# Recognizing an RNA 2',3'-cyclic phosphodiesterase with a nanobody

This site on the RNA 2',3'-cyclic phosphodiesterase from Nitrososphaerota posed a mixed chemical problem. Its aromatic rings offered surfaces to bury, but they lay among arginines and polar groups that need partners when stripped of water.

Target sequence: MGESRMKRELIRTFIAVDFDNPAIVSKVQDVQRELINSGIAMKPVEPQNLHVTLWFLGEIDQGRLNLVLENAGKVVFKPFDLKVEGVGYFPGGSRINVIWLGIKDPENGLKNILDQLLKKLTKLGFRYDERGFTPHLTIGRVKFIRDKQSAIQKLNKLRDLYFGEQHVDSFKVKKSTLTSRGPIYTDLLVVRAEGV

Starting nanobody: EVQLVESGGGVVQPGRSLRLSCAASGFTFSNYEMHWVRQAPGKGLEWIGNIWRSGSTDYNPSLKSLVTISRDDSTNTLYLQMNSLRAEDTAIYYCARVYDDGVNYFYDYWGKGTLVTVSS

Here is the predicted structure of the unmutated complex.
Amino acid sequence: MGESRMKRELIRTFIAVDFDNPAIVSKVQDVQRELINSGIAMKPVEPQNLHVTLWFLGEIDQGRLNLVLENAGKVVFKPFDLKVEGVGYFPGGSRINVIWLGIKDPENGLKNILDQLLKKLTKLGFRYDERGFTPHLTIGRVKFIRDKQSAIQKLNKLRDLYFGEQHVDSFKVKKSTLTSRGPIYTDLLVVRAEGV
Amino acid sequence: EVQLVESGGGVVQPGRSLRLSCAASGFTFSNYEMHWVRQAPGKGLEWIGNIWRSGSTDYNPSLKSLVTISRDDSTNTLYLQMNSLRAEDTAIYYCARVYDDGVNYFYDYWGKGTLVTVSS
Repeated sequence: MGESRMKRELIRTFIAVDFDNPAIVSKVQDVQRELINSGIAMKPVEPQNLHVTLWFLGEIDQGRLNLVLENAGKVVFKPFDLKVEGVGYFPGGSRINVIWLGIKDPENGLKNILDQLLKKLTKLGFRYDERGFTPHLTIGRVKFIRDKQSAIQKLNKLRDLYFGEQHVDSFKVKKSTLTSRGPIYTDLLVVRAEGV
Repeated sequence: EVQLVESGGGVVQPGRSLRLSCAASGFTFSNYEMHWVRQAPGKGLEWIGNIWRSGSTDYNPSLKSLVTISRDDSTNTLYLQMNSLRAEDTAIYYCARVYDDGVNYFYDYWGKGTLVTVSS
């Protein structure tokens, strides 16, 4: 099929680990409320959307998506724990667009999954931008802030807050569908750890 | 497809000024918020500043008096003007495009970078 008139639907695709530990979710919601009540107008990330992205693949056609699903399914890993601690913001300085939680990977579980994905997907022409990637858990998208100095002081007070540990026994390939009310994420594949 | 190409780097003496360019292609440049970031040898990434679609700018407070970001949507070019350069400004300078879907916000495409060396 080499006809130029064939149209391919593009699927916005990313690979991620979900964060669903109820204690972490509860603390995230407390922090979201505290930040909003202090004058940071933000859209909080809903509990079902809490995740850390390992690889944003972008908009790809069905054929390339099938390659991703096949190769991601071959990743083999053991369950591990991630530490969730620290509140930060991006891009920094006087600009607060995104508020996130820091993720530590003391068992190198995320690193192991990503290394396997790099080996499998780079050979297939998928690009990964490795510059400065630090895993993070987004909790809010900032719309505006009335008093930036006060907001920065509030965020700095939270920078060492400990949220808990997330047990990871799967990662997912997800589809993102952008709507007027934000993205809807659909799991295209669940890749489970050994023994799960 | 999406490409960002920085240029204008090189060796420059302390106290001098330098203007970096970032040529964009493969997307509608005027629709995107753009950032400049840098990485000094052996250090992590440091945010320099951004420019909105509107042309409004924000800067890292530690650099605010030394840098100016501008954009020319008719030529799809992003600029970084740096003044009074110091040895600690030696770094690779990158331009980056922002992905923003209302929840996720990150740099989805980066240039190769352009090296600026401030040395006497």

Numbering is sequential along each chain, not by antibody convention, and residues belong to the binder unless assigned to the target. All structures and binding changes were predicted, not measured.

## Round 1: D58→N

Predicted binding strength for D58→N, in CDR2, was lower than for the running best, the starting design. D58 had lain against target R95 and formed a salt bridge with it. Asparagine keeps the shape but drops the charge, a plausible cause, although the variant could not be placed reliably.

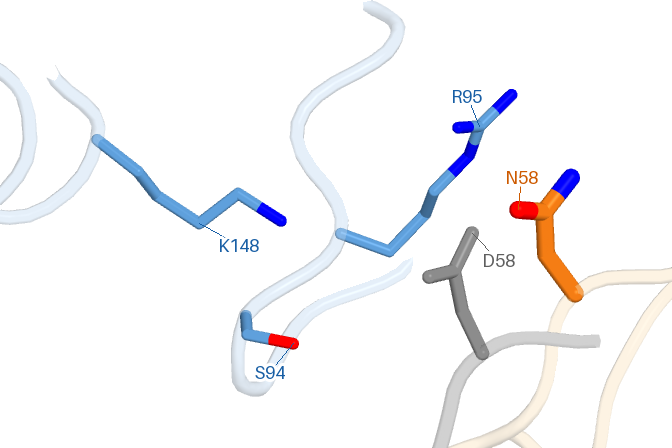
D58→N near target S94, R95 and K148, with the old side chain gray, the new one orange and target residues blue. Dashes in these pictures mark polar contacts in a single prediction; some don't hold up in repeat predictions, and the text doesn't count them.

## Round 2: Y99→F, D101→E, G102→D

Set against the running best, these CDR3 mutations were at a predicted disadvantage. Y99 had touched target F56 and hydrogen-bonded to target R12, D101 had met target P183, and G102 had grazed target K43 and R141. Losing the tyrosine hydroxyl may have mattered, but no dependable structure emerged and no mutation was isolated.

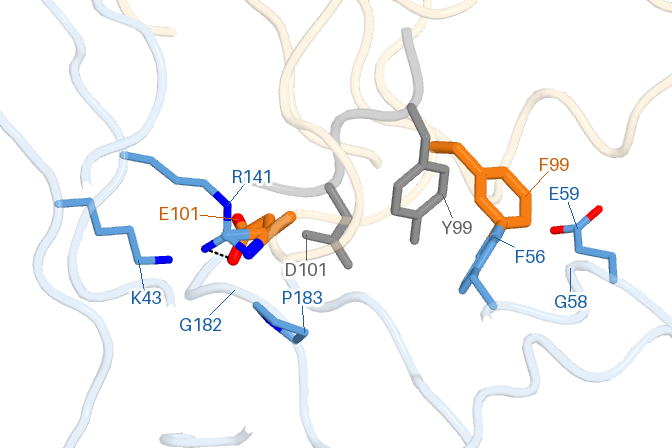
D101→E and Y99→F, with target K43, F56, R141 and P183.

## Round 3: G102→R, N104→V, Y107→M

This CDR3 combination was computed to be detrimental to binding. Valine could not reproduce the hydrogen bond from N104 to target Y185, methionine lacked the ring Y107 had set against target F90, and arginine brought positive charge near basic target residues. Any could have contributed, and the new geometry remained uncertain.

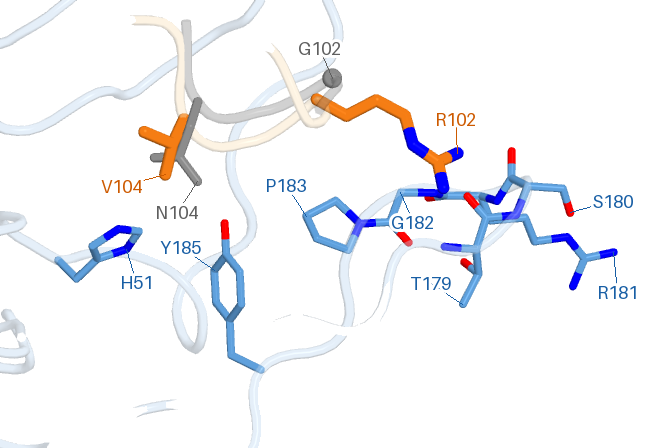
G102→R and N104→V laid onto the earlier design's pose, near target H51, R181, P183 and Y185.

## Round 4: W52→F

W52→F, in CDR2, left the modelled complex about as stable as before and was not kept. Both rings rested against target R95, suggesting that the larger indole was dispensable. Y109 also gained contact with target R127.

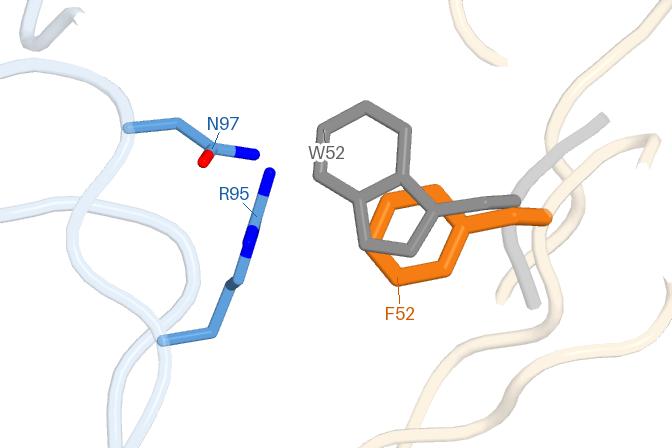
W52→F beside target R95 and N97.

## Round 5: D100→T

With D100→T in CDR3, the nanobody was expected to bind much like the running best, which stood. A salt bridge to target R141 dwindled to a glancing touch, and Y105 lost contact with that arginine. New contacts, including a hydrogen bond from E33 to target N97, may have compensated.

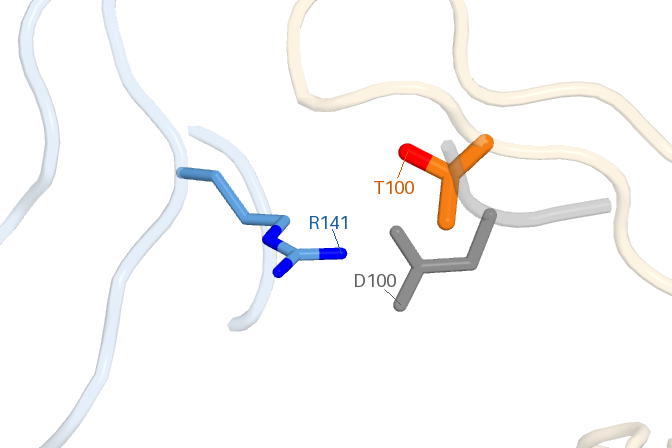
D100→T beside target R141.

## Round 6: D58→K, Y105→L, F106→Y

Modelling these mutations suggested poorer binding. Lysine reversed the charge facing target R95. In CDR3, leucine removed a ring nestled among target F90, N97, V98 and R141, while tyrosine added a hydroxyl to the ring that had met target F56. The variant had no trustworthy placement, and the effects could not be separated.

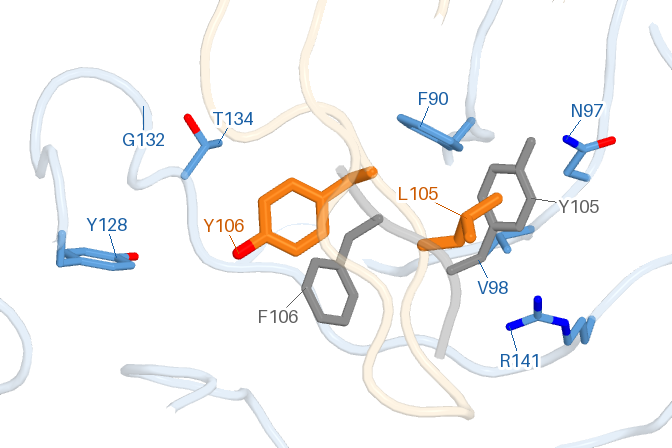
Y105→L and F106→Y, with target F90, N97, V98 and Y128.

## Round 7: Y105→S

Computed binding strength for Y105→S fell below that of the running best. No reliable pose resulted, but serine was probably too short to replace either the ring's packing or its hydrogen bond to target N97, despite retaining a hydroxyl.

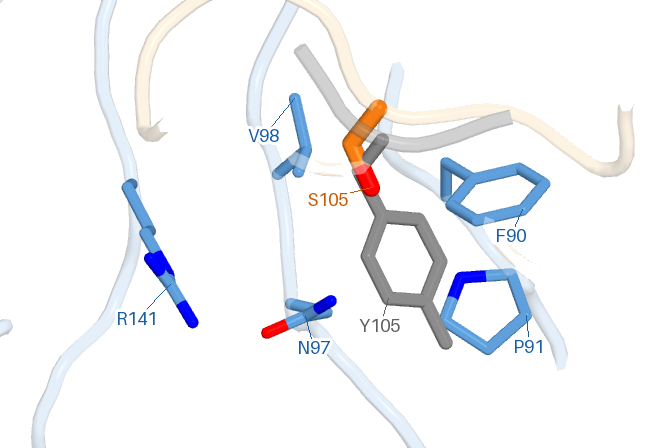
Y105→S among target F90, P91, N97, V98 and R141.

## Round 8: E33→S, D58→E, Y105→W

Against this trio, the predicted advantage went to the running best. E33, in CDR1, had only brushed target N97. Glutamate preserved the charge facing target R95 and tryptophan kept a ring for target F90, but both were larger than the originals. Poor fit was possible, though the bound arrangement was unresolved.

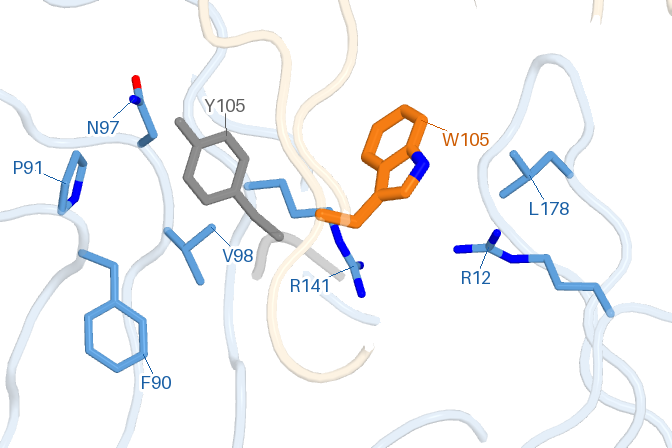
Y105→W among target F90, N97, V98 and R141.

## Round 9: W52→Q, F106→L, Y109→H

Together these mutations were predicted to be highly beneficial, and the variant became the running best. Q52 still lay against target R95 and L106 against target F56, while CDR3 position 109 still had no steady partner.

Elsewhere, D58 and D101 gained hydrogen bonds to target S94 and Y185, respectively, and framework L45 reached target R131. Some packing was lost, including Y107 against target F90. The smaller side chains may have let the interface settle differently, but none could be credited alone.

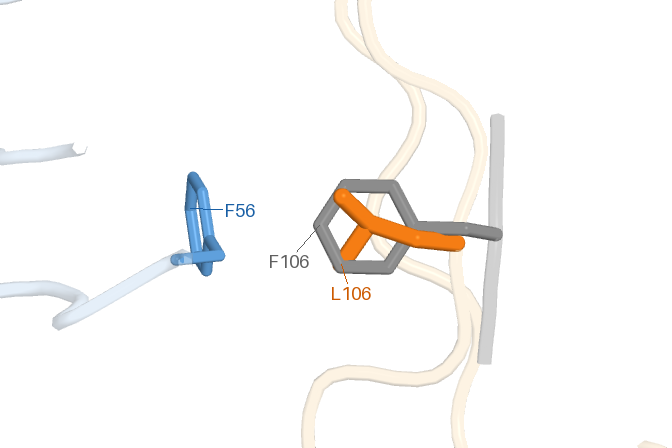
F106→L beside target F56.

## Round 10: N31→D, D58→N, H109→Y

These changes greatly destabilized the modelled complex. N58 kept the contacts with target S94 and R95, while a hydrogen bond to the target backbone shifted from R95 to G92. Neither CDR1 position 31 nor position 109 touched the target steadily, before or after. The contacts did not explain so large a loss.

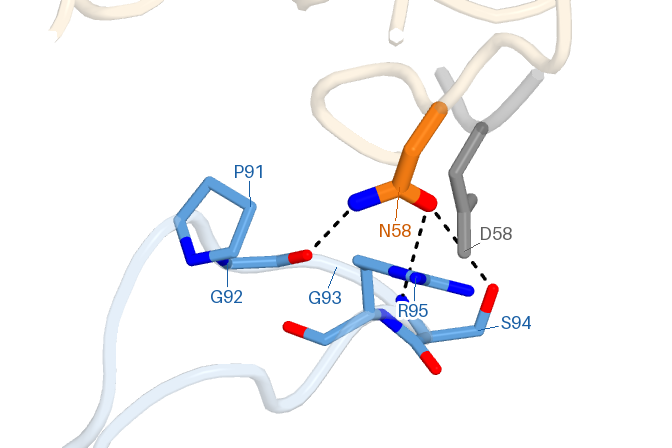
D58→N beside the target loop from P91 to R95.

## Round 11: N104→W, Y105→S, D108→Y

This CDR3 variant was expected to bind far more loosely. N104 had hydrogen-bonded to target H51, T53 and Y185, and D108 had leaned on target F56. Bulky rings at both positions, along with the loss of the Y105 ring, plausibly spoiled the loop's fit, although no credible placement was found.

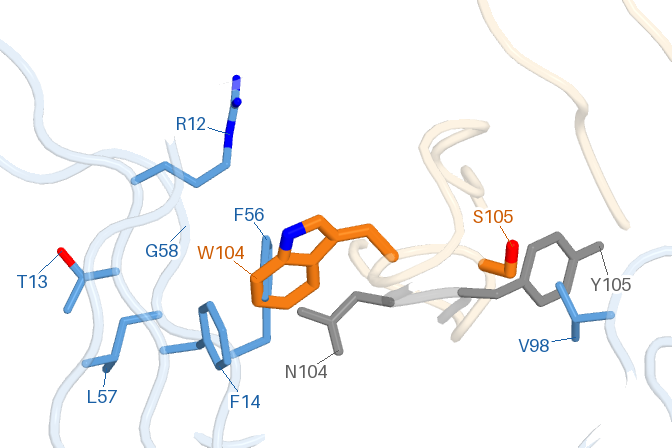
N104→W and Y105→S laid onto the earlier design's pose, near target R12, F14, F56 and V98.

## Round 12: V98→L

Modelling V98→L, in the binder's CDR3, suggested better binding, and the mutation was carried forward. Neither side chain held a steady target contact. However, E33 gained a salt bridge to target R95 while D58 lost its hydrogen bond to target S94, so leucine probably acted indirectly, perhaps by adjusting loop packing.

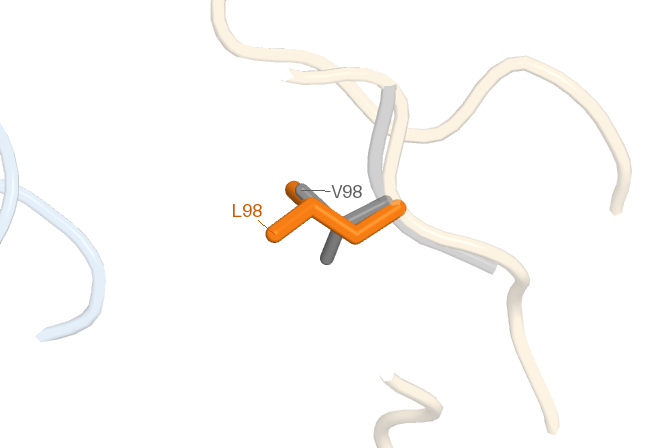
Binder mutation V98→L, with no target residue close enough to draw.

## Round 13: S56→I, D58→N, H109→Y

Predicted binding strength for this variant was lower than for the new running best. Positions 56, in CDR2, and 109 remained without steady partners. Target R95 still touched N58 but lost its salt bridges, its hydrogen bond with N50 and its contact with Q52, a likely source of the decline.

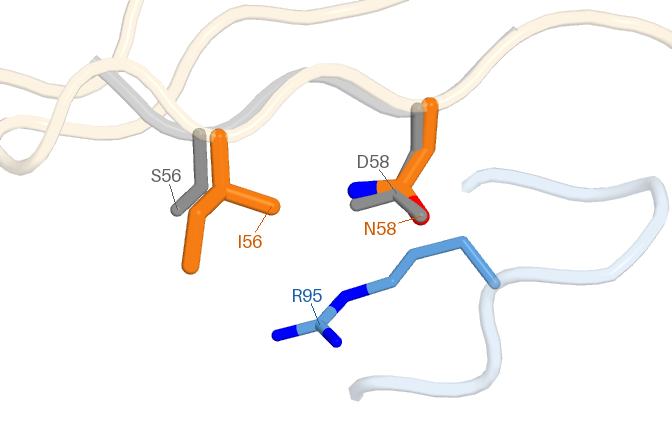
D58→N and S56→I, with target R95.

## Round 14: Q52→F, D58→N, H109→Y

The running best also held the computed advantage over this combination. F52 only skimmed target R95, where Q52 had packed, and Y109 grazed target R127. Target R95 again lost its salt bridges and its bond to N50, suggesting the same weakened polar network.

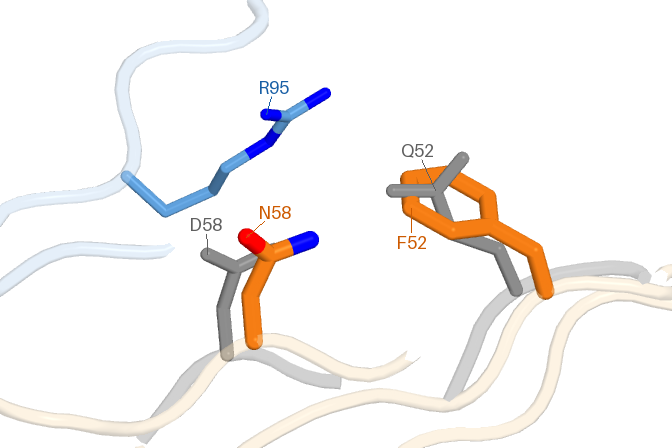
D58→N and Q52→F, with target R95.

## Round 15: S54→D, S56→I, D58→N

These CDR2 mutations were predicted to be roughly neutral and were not kept. N58 stayed against target R95 without the salt bridge, and positions 54 and 56 made no steady contact. Unlike round 13, this variant retained H109 and added an acid at 54, either of which might have made N58 tolerable.

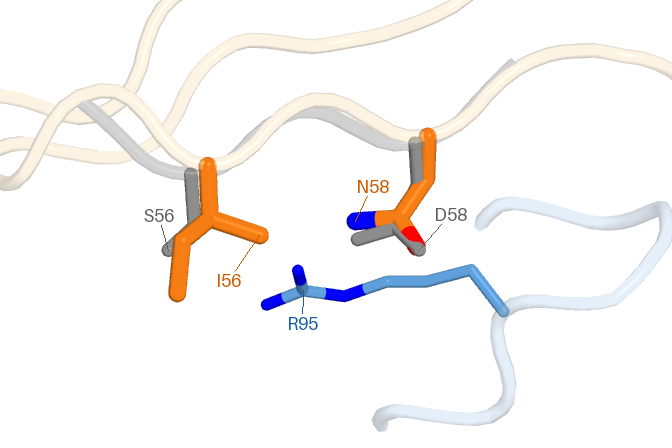
D58→N and S56→I, shown with target R95.

## The resulting design

The best design came from round 12 and carried W52→Q, V98→L, F106→L and Y109→H. Its interface was confidently modelled, and its predicted binding was far better than at the start.

Final sequence: EVQLVESGGGVVQPGRSLRLSCAASGFTFSNYEMHWVRQAPGKGLEWIGNIQRSGSTDYNPSLKSLVTISRDDSTNTLYLQMNSLRAEDTAIYYCARLYDDGVNYLYDHWGKGTLVTVSS

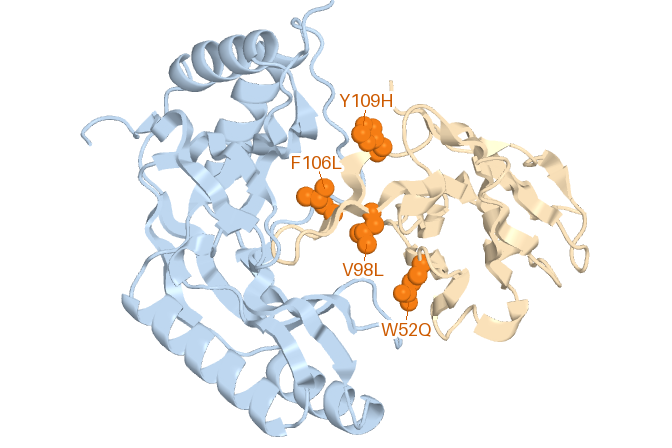
The final complex, with the target pale blue, the binder pale orange and side chains that differ from the start as orange spheres.

## What this target wants

The predictions favored polar partners around target R95: acids at 33 and 58, and amides at 50 and 52. In CDR3, they favored tyrosine at 105 against target F90, N97 and V98. The best design also set a compact hydrogen-bonding N104 against target H51 and T53, Y99 and L106 against target F56, and framework L45, Y94 and W110 around target R131.

Away from direct contact, binder L98 helped and H109 may have, whereas the D100 salt bridge appeared replaceable. The predictions argued against shrinking Y105 to serine and, less conclusively, against hydrophobic replacements for N104, restoring Y109, or removing the charge at 58, which was tolerated in only one combination.